The binder covers a tyrosine-rich strand and the loops around it on the target, an Apple domain-containing protein from Pleosporales. A minibinder of 79 residues, it pairs its fourth strand with that target strand through backbone hydrogen bonds and rests its helix alongside. All structures and binding outcomes here are computed, not measured in a laboratory.

Target sequence: MLTTTTIFTSFVALTTALPALNHPRAGGPSILPIPSNCTITNPSTAADTPSAFLPVASTSSARLYSAYYPSFTTNKTQMSAQCLQQCYGYGNHTQCKASFWAENVKVPPGYHDSPGGQLMTSCLLYNRTLTANDFESAPEGEGTDAYTRNLECPAPTTPSGGAQRRWA

Starting binder: QDYSELEIRADDDDDDGEYRRYRVYLDPEPGRTTLWLYRLDGDDPKLLAVVTDNFTSEADVRETAQAYIDQDLDAARRR

Folding the sequences together gives this model.
């Protein structure tokens, strides 16, 4: 097909110049160190939360970003930490409130010859904090090594630079 | 059904004259777009990534796909 006509007119924070894309790794929001003034909590801290779990379907309405991809390393701590770092790197650093990372997550069905269902590593980012009720035990072999964190960072308080004068 | 699609060729640095072909499909949604990346592997496309994000331009889509393409090429070298 020769006519891909439309362009995307997105408003953009545009600061995401994507230096991380110079490495062989998952794309997406920048992987940034999380400042110490952010609060990180584990929403799956119920005493009996299994290590294999998935977000329930109703969480999809809060999703900002999702990626499904093959694992690029055997270092699961690195991959899961990068997903949380991408939560911080999303947008202006205050929009992503939670991350979920796991291996063996089913790809959802798509329109193009992909029936879904392949198991891939996934990073999911959310615009709200999650609670234990947002998760369910995963079927055997799915949602393995799941890692999830809520992230709350201080909102920017005042724009810097010449912001005085006439503010209404 | 109107989905944007792109074909991308990536040469294997270690094998002159050979390259892999990749295809990107874009599924638009209100406010976001889902990128589907396949490697065209003979008659059986292989899914390499599914990414939903606020892509800002075709260049943004190509850069995102290229990151996964680079992973695929790197994995082929490490096997």
């Amino acid at each position: 097909m020769l006519t891909t006509t439309t362009i995307f007119t997105s408003f953009v924070a545009l600061t995401t110049a994507l230096p991380a894309l110079n490495h062989p790794r998952a794309g997406g929001p920048s992987i940034l160190p999380i400042p110490s003034n952010c609060t990180i909590t584990n929403p799956s801290t119920a005493a009996d939360t299994p290590s294999a779990f998935l977000p329930v379907a109703s969480t999809s309405s809060a999703r900002l970003y999702s990626a499904y991809y093959p694992s690029f390393t055997t270092n699961k701590t690195q991959m899961s930490a990068q997903c949380l770092q991408q939560c911080y790197g999303y947008g202006n650093h205050t929009q992503c409130k939670a991350s979920f990372w796991a291996e063996n997550v089913k790809v959802p069905p798509g329109y193009h010859d992909s029936p879904g269902g392949q198991l891939m590593t996934s990073c999911l980012l959310y615009n709200r904090t999650l609670t234990a009720n947002d998760f369910e035990s995963a079927p055997e072999g799915e949602g393995t090594d799941a890692y999830t964190r809520n992230l709350e960072c201080p909102a920017p308080t005042t724009p810097s630079g010449g912001a005085q004068r006439r503010w209404a | 059904q109107d989905y944007s699609e792109l074909e991308i060729r990536a040469d294997d640095d270690d094998d002159d004259g050979e390259y892999r072909r990749y295809r990107v499909y874009l599924d638009p949604e209100p406010g976001r777009t889902t990128l589907w990346l396949y490697r065209l592997d003979g008659d059986d496309p292989k899914l390499l990534a599914v990414v939903t994000d606020n892509f800002t331009s075709e260049a943004d889509v190509r850069e995102t796909a290229q990151a996964y393409i680079d992973q695929d090429l790197d994995a082929a070298r490490r096997r």

Every swap is made in the binder, and each candidate is built on and compared with the best design so far.

## Candidate 1: Y68F

Problem: What is your verdict on Y68F, in the helix: a help, a hindrance, or neither?

Solution: A predicted help, and the swap is kept. Tyrosine lies against target G27 and Y69; phenylalanine keeps both and adds A26. As the binder shifts, its V50 reaches target V107 and its Y25 leaves target H112. This patch may prefer a ring without a polar hydroxyl to bury.

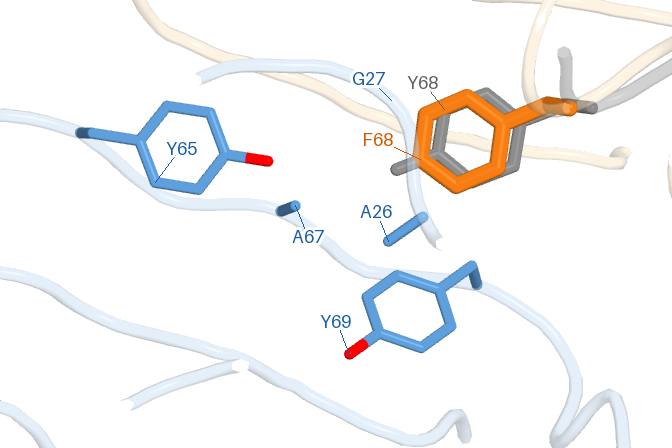
Y68F, with the old side chain gray, the new one orange, and target A26, G27, Y65, A67 and Y69 blue. These views use one predicted model apiece and draw its polar contacts as dashes; a bond that most other predictions lack is treated as absent in the text.

## Candidate 2: A67G

Problem: Would A67G, in the helix, compromise the binder's hold?

Solution: Unlikely; the predicted hold stays about the same, and alanine remains. Either residue only grazes target R25, A26 and G27. A new hydrogen bond from binder D53 to target Y90 and a salt bridge from binder E63 to target R25 bring no net gain.

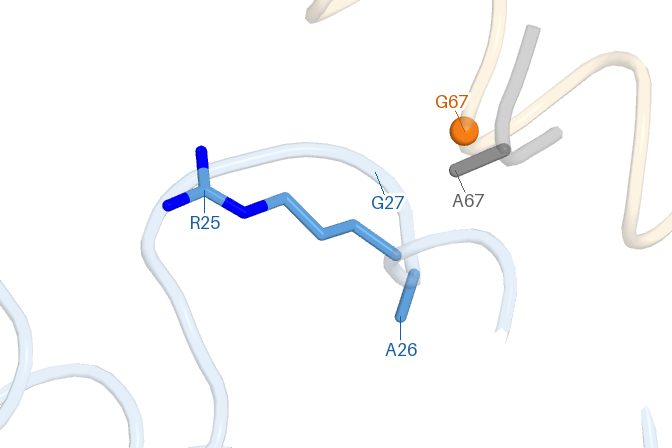
A67G beside target R25, A26 and G27.

## Candidate 3: D72I

Problem: Does the helix swap D72I make a poorer binder than the best design so far?

Solution: No, an equivalent one by prediction, so it is not adopted. Aspartate has no steady contact, whereas isoleucine meets the nonpolar rings of target P70 and F72. Binder F68 and A75 also reach target F72 as the pose moves, but binder V51 loses target A67, perhaps offsetting the gains.

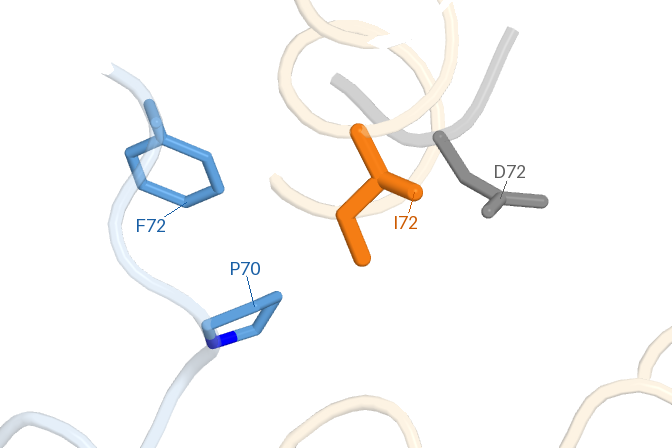
D72I near target P70 and F72, with the old binder laid onto the new pose.

## Candidate 4: D70A

Problem: Good or bad for binding: D70A, in the helix?

Solution: Neither, as modelled, and it is set aside. Aspartate has no lasting partner on the target, and alanine merely brushes target L18 and L21 in a shifted pose. The charge seems to matter little.

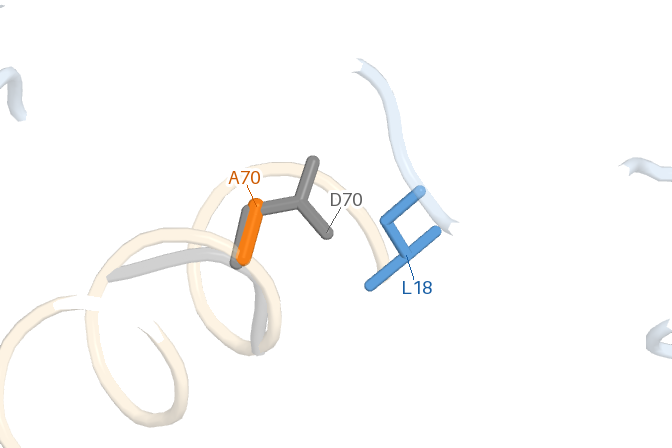
D70A near target L18, with the old binder laid onto the new pose.

## Candidate 5: F68D

Problem: Does F68D, in the helix, leave binding better or worse?

Solution: Far worse, by prediction, so phenylalanine stays. Its ring rests against target A26, G27 and Y69; with aspartate, the binder cannot be placed reliably. A short, charged side chain probably cannot cover that surface and is costly to pull out of water.

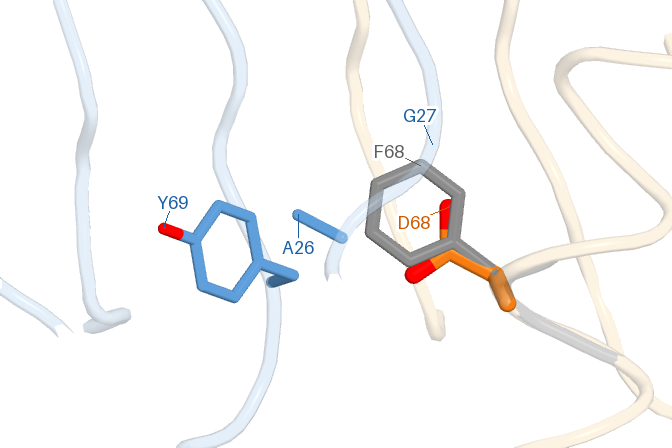
F68D laid onto the earlier design's pose, beside target A26, G27 and Y69.

## Candidate 6: A49I

Problem: How does A49I, in the fourth strand, fare against the target?

Solution: It is predicted to fare far worse and is dropped. Alanine just skims target Y68. Isoleucine presses against target Y69, the binder moves, and its F68 loses that same tyrosine. The larger side chain may crowd out a useful ring contact.

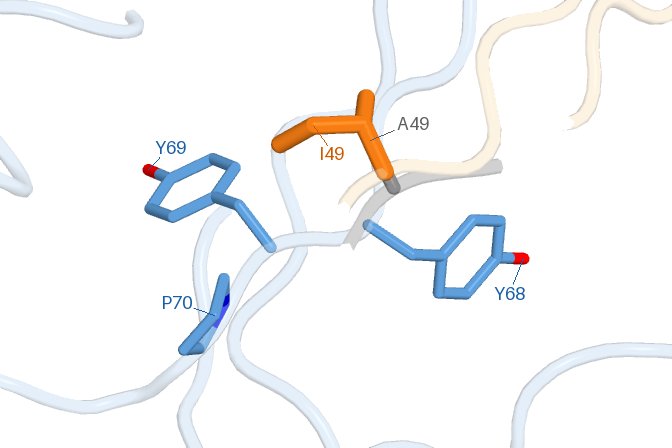
A49I beside target Y68, Y69 and P70.

## Candidate 7: N54R and A67G

Problem: Are N54R in a loop and A67G in the helix together a help, a hindrance, or neither?

Solution: Neither, really, in the prediction, and both are left behind. Position 54 has no steady contact before or after, and position 67 still only grazes target R25 to G27. In the shifted pose, binder D53, D70 and Q71 gain contacts with target Y90, R25 and A26 respectively, while binder V51 loses target A67.

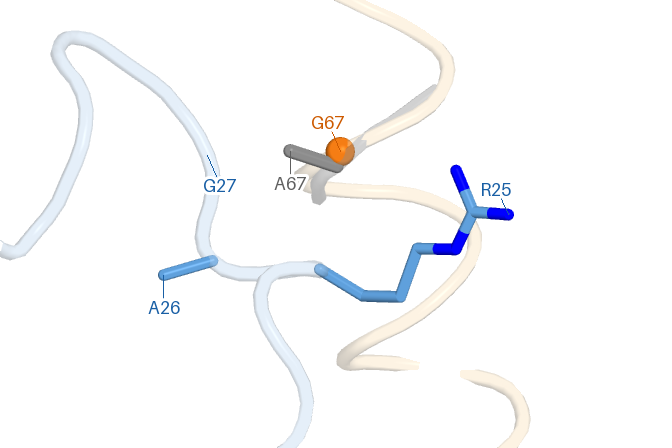
A67G near target R25, A26 and G27, with the old binder laid onto the new pose.

## Candidate 8: V51A

Problem: Would V51A, in the fourth strand, loosen the binder's hold?

Solution: Yes, the hold is expected to weaken, so valine stays. It nestles against target Y65 and A67, which alanine hardly reaches, and the pose shifts. Valine's branched side chain probably supplies useful packing, and it also suits a strand better.

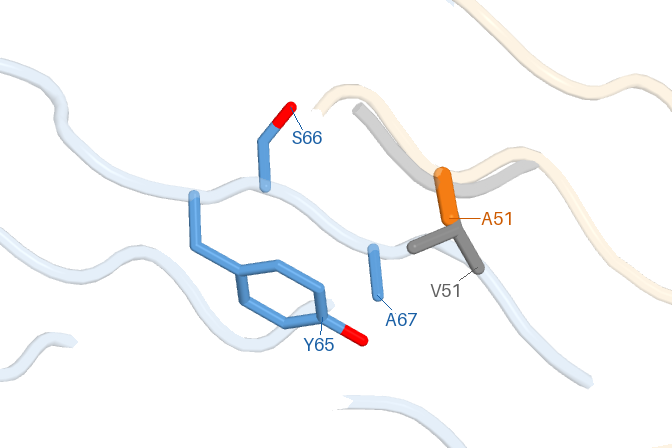
V51A beside target Y65, S66 and A67.

## Candidate 9: R32M

Problem: Is the design with R32M, in the third strand, a poorer binder?

Solution: No, it is computed to be about equivalent, and arginine remains. Its hydrogen bond to the backbone of target R63 gives way to faint contact with target R63, L64 and Y65. Binder Y25 regains target H112, while binder V50 loses target V107. The hydrogen bond appears dispensable.

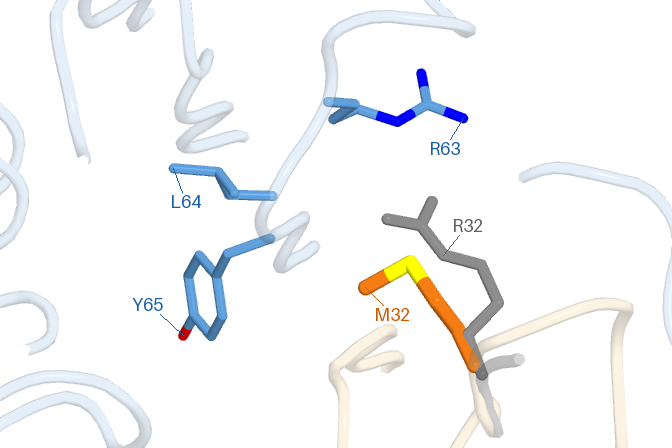
R32M beside target R63, L64 and Y65.

## Candidate 10: L47K

Problem: Is L47K, in the fourth strand, good or bad for binding?

Solution: Bad, the prediction says, and leucine stays. Leucine sits against nonpolar target V107 and M120; lysine instead hydrogen-bonds to target S114 and Q118 as the binder moves. Those polar bonds apparently fail to repay the lost hydrophobic contact.

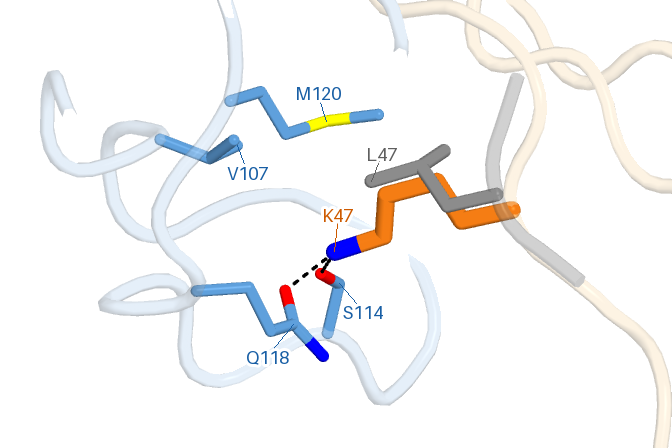
L47K among target V107, S114, Q118 and M120.

## Candidate 11: D13R and D72I

Problem: Do D13R in a loop and D72I in the helix leave binding better or worse?

Solution: Better, as predicted, and both are carried forward. Isoleucine again meets target P70 and F72, where aspartate has no steady contact. The pose shifts: binder F68 and A75 gain target F72, and binder A67 gains target R25, while binder W36 loses target S114 and binder V51 loses target A67.

Since D72I alone is about neutral, D13R seems to contribute, at least in its company. Yet neither residue at position 13 steadily touches the target, so the contacts do not explain how.

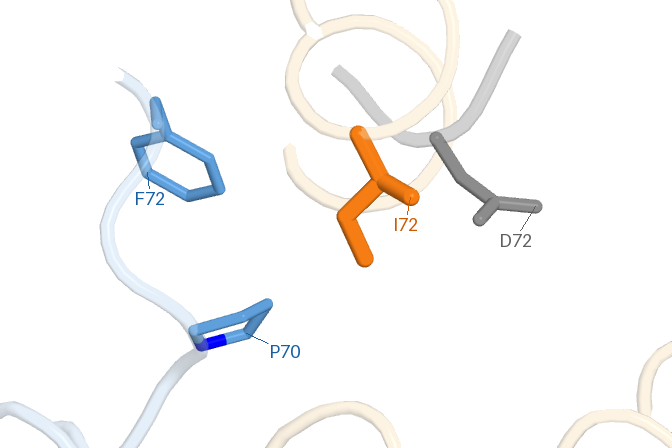
D72I beside target P70 and F72.

## Candidate 12: W36Y

Problem: How does W36Y, in the third strand, fare beside the best design so far?

Solution: About equally in the model, so tryptophan remains. It spans target V107, P109, G110 and Y111, whereas tyrosine meets G110 and S114 in a shifted pose. A smaller aromatic ring seems adequate for this target loop.

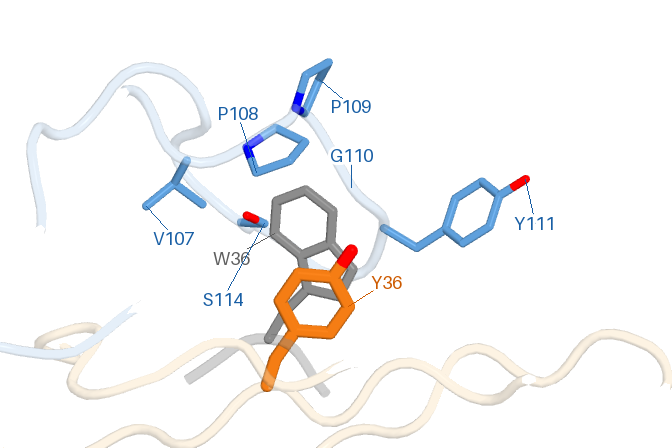
W36Y beside target V107 to Y111 and S114.

## Candidate 13: A67G

Problem: With R13 and I72 now in the binder, is the helix swap A67G a help, a hindrance, or neither?

Solution: Neither, by prediction, and alanine stays. It now leans on target R25, while glycine only brushes R25, A26 and G27. That methyl contact appears to be worth little.

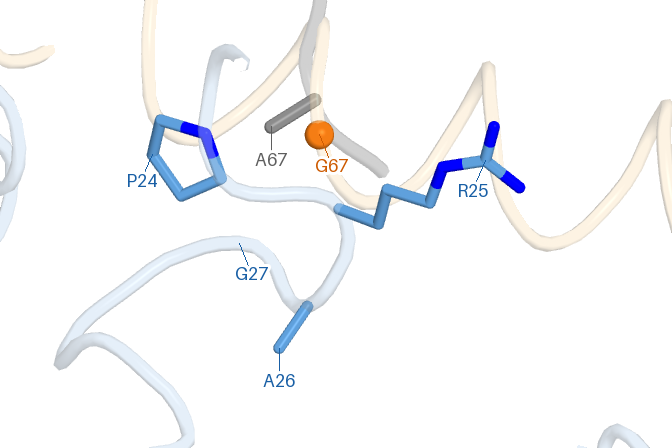
A67G beside target P24, R25, A26 and G27.

## Candidate 14: P45K and A49V

Problem: Would P45K in a loop, with A49V in the fourth strand, compromise the hold?

Solution: Unlikely; the modelled hold is much the same, and neither swap is kept. Proline has no steady contact, but lysine forms a salt bridge with target D113. Alanine skims target Y68 and M120, whereas valine meets Y69, and binder V51 regains target A67. Valine may fit more easily than isoleucine, or the salt bridge may hide a cost; the pair cannot tell us which.

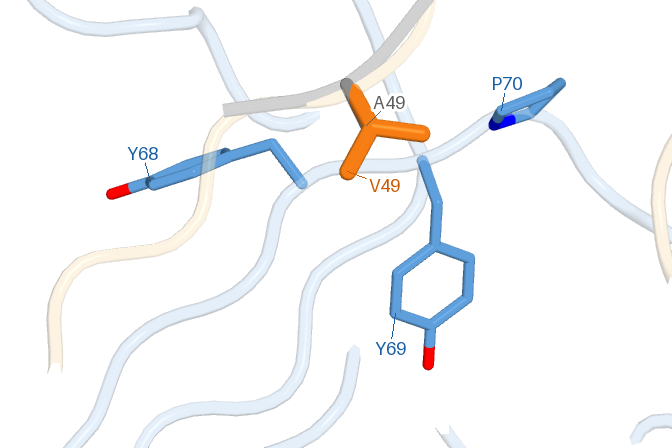
A49V near target Y68, Y69 and P70, with the old binder laid onto the new pose.

## Candidate 15: L6D

Problem: Does L6D, in the first strand, make a poorer binder?

Solution: Yes, a poorer one by prediction, so leucine stays. Neither residue steadily touches the target, so the contacts offer no explanation. A charge replacing a hydrophobic strand residue may unsettle the binder's own fold.

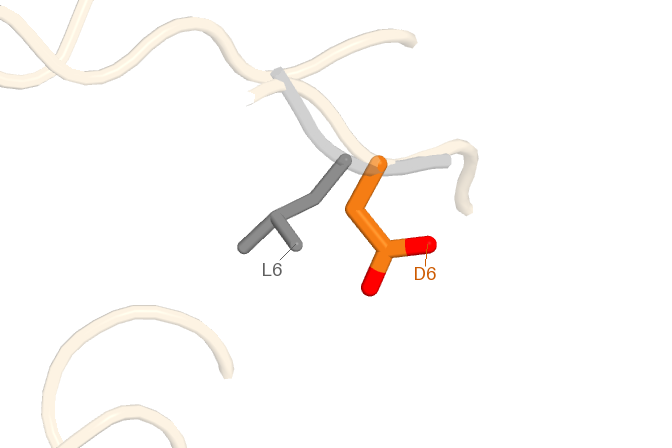
L6D, with no target residue close enough to be drawn.

## Candidate 16: T64M

Problem: Good or bad for binding: T64M, in the helix?

Solution: Neither good nor bad, as computed, and threonine remains. Threonine touches target G27, and methionine touches G28 instead. Binder Q71 trades a hydrogen bond to the backbone of target R25 for one to G27, in what looks like an even exchange.

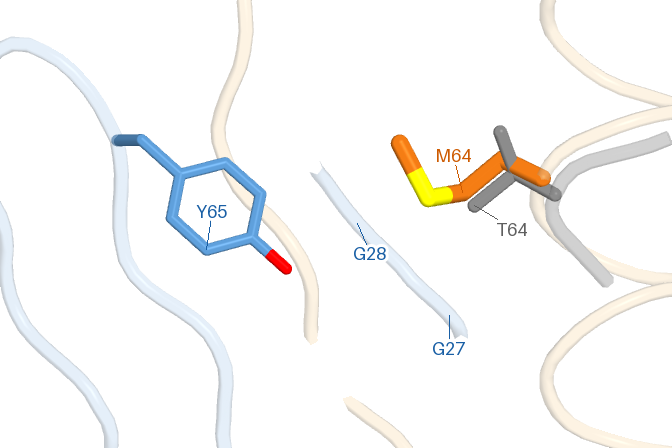
T64M beside target G27, G28 and Y65.

## What this target wants

The best design overall is candidate 11, which carries D13R, Y68F and D72I. It has a confidently modelled interface and is predicted to bind better than the start.

Final binder: QDYSELEIRADDRDDDGEYRRYRVYLDPEPGRTTLWLYRLDGDDPKLLAVVTDNFTSEADVRETAQAFIDQILDAARRR

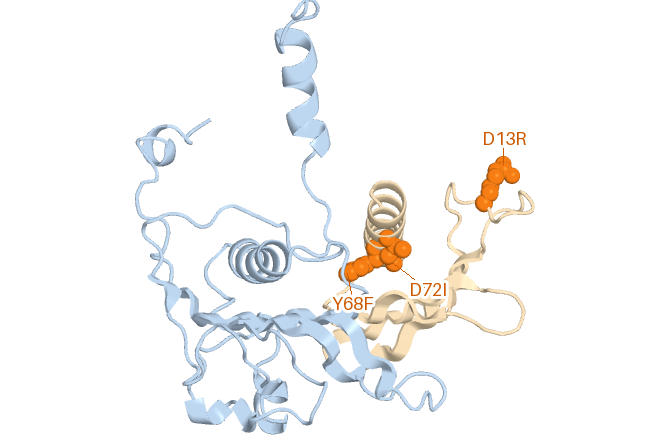
The final complex, target pale blue and binder pale orange, with side chains that differ from the start as orange spheres.

The predictions favor a binder whose V50 and T52 pair, backbone to backbone, with target Y68 and S66, with hydrophobic side chains around them: leucine at binder position 47 and valine at 51, against target Y65. On the helix they favor phenylalanine at 68, against target A26, G27, Y69 and F72. Isoleucine at 72 covers target P70 and F72, but shows a gain only alongside binder R13. At binder position 36, either tryptophan or tyrosine serves.

They disfavor aspartate at binder positions 68 and 6, lysine at 47, trimming 51 to alanine, and enlarging 49 to isoleucine. Added salt bridges and hydrogen bonds around the edges do not reliably improve predicted binding; nonpolar side chains of a fitting size appear to matter more.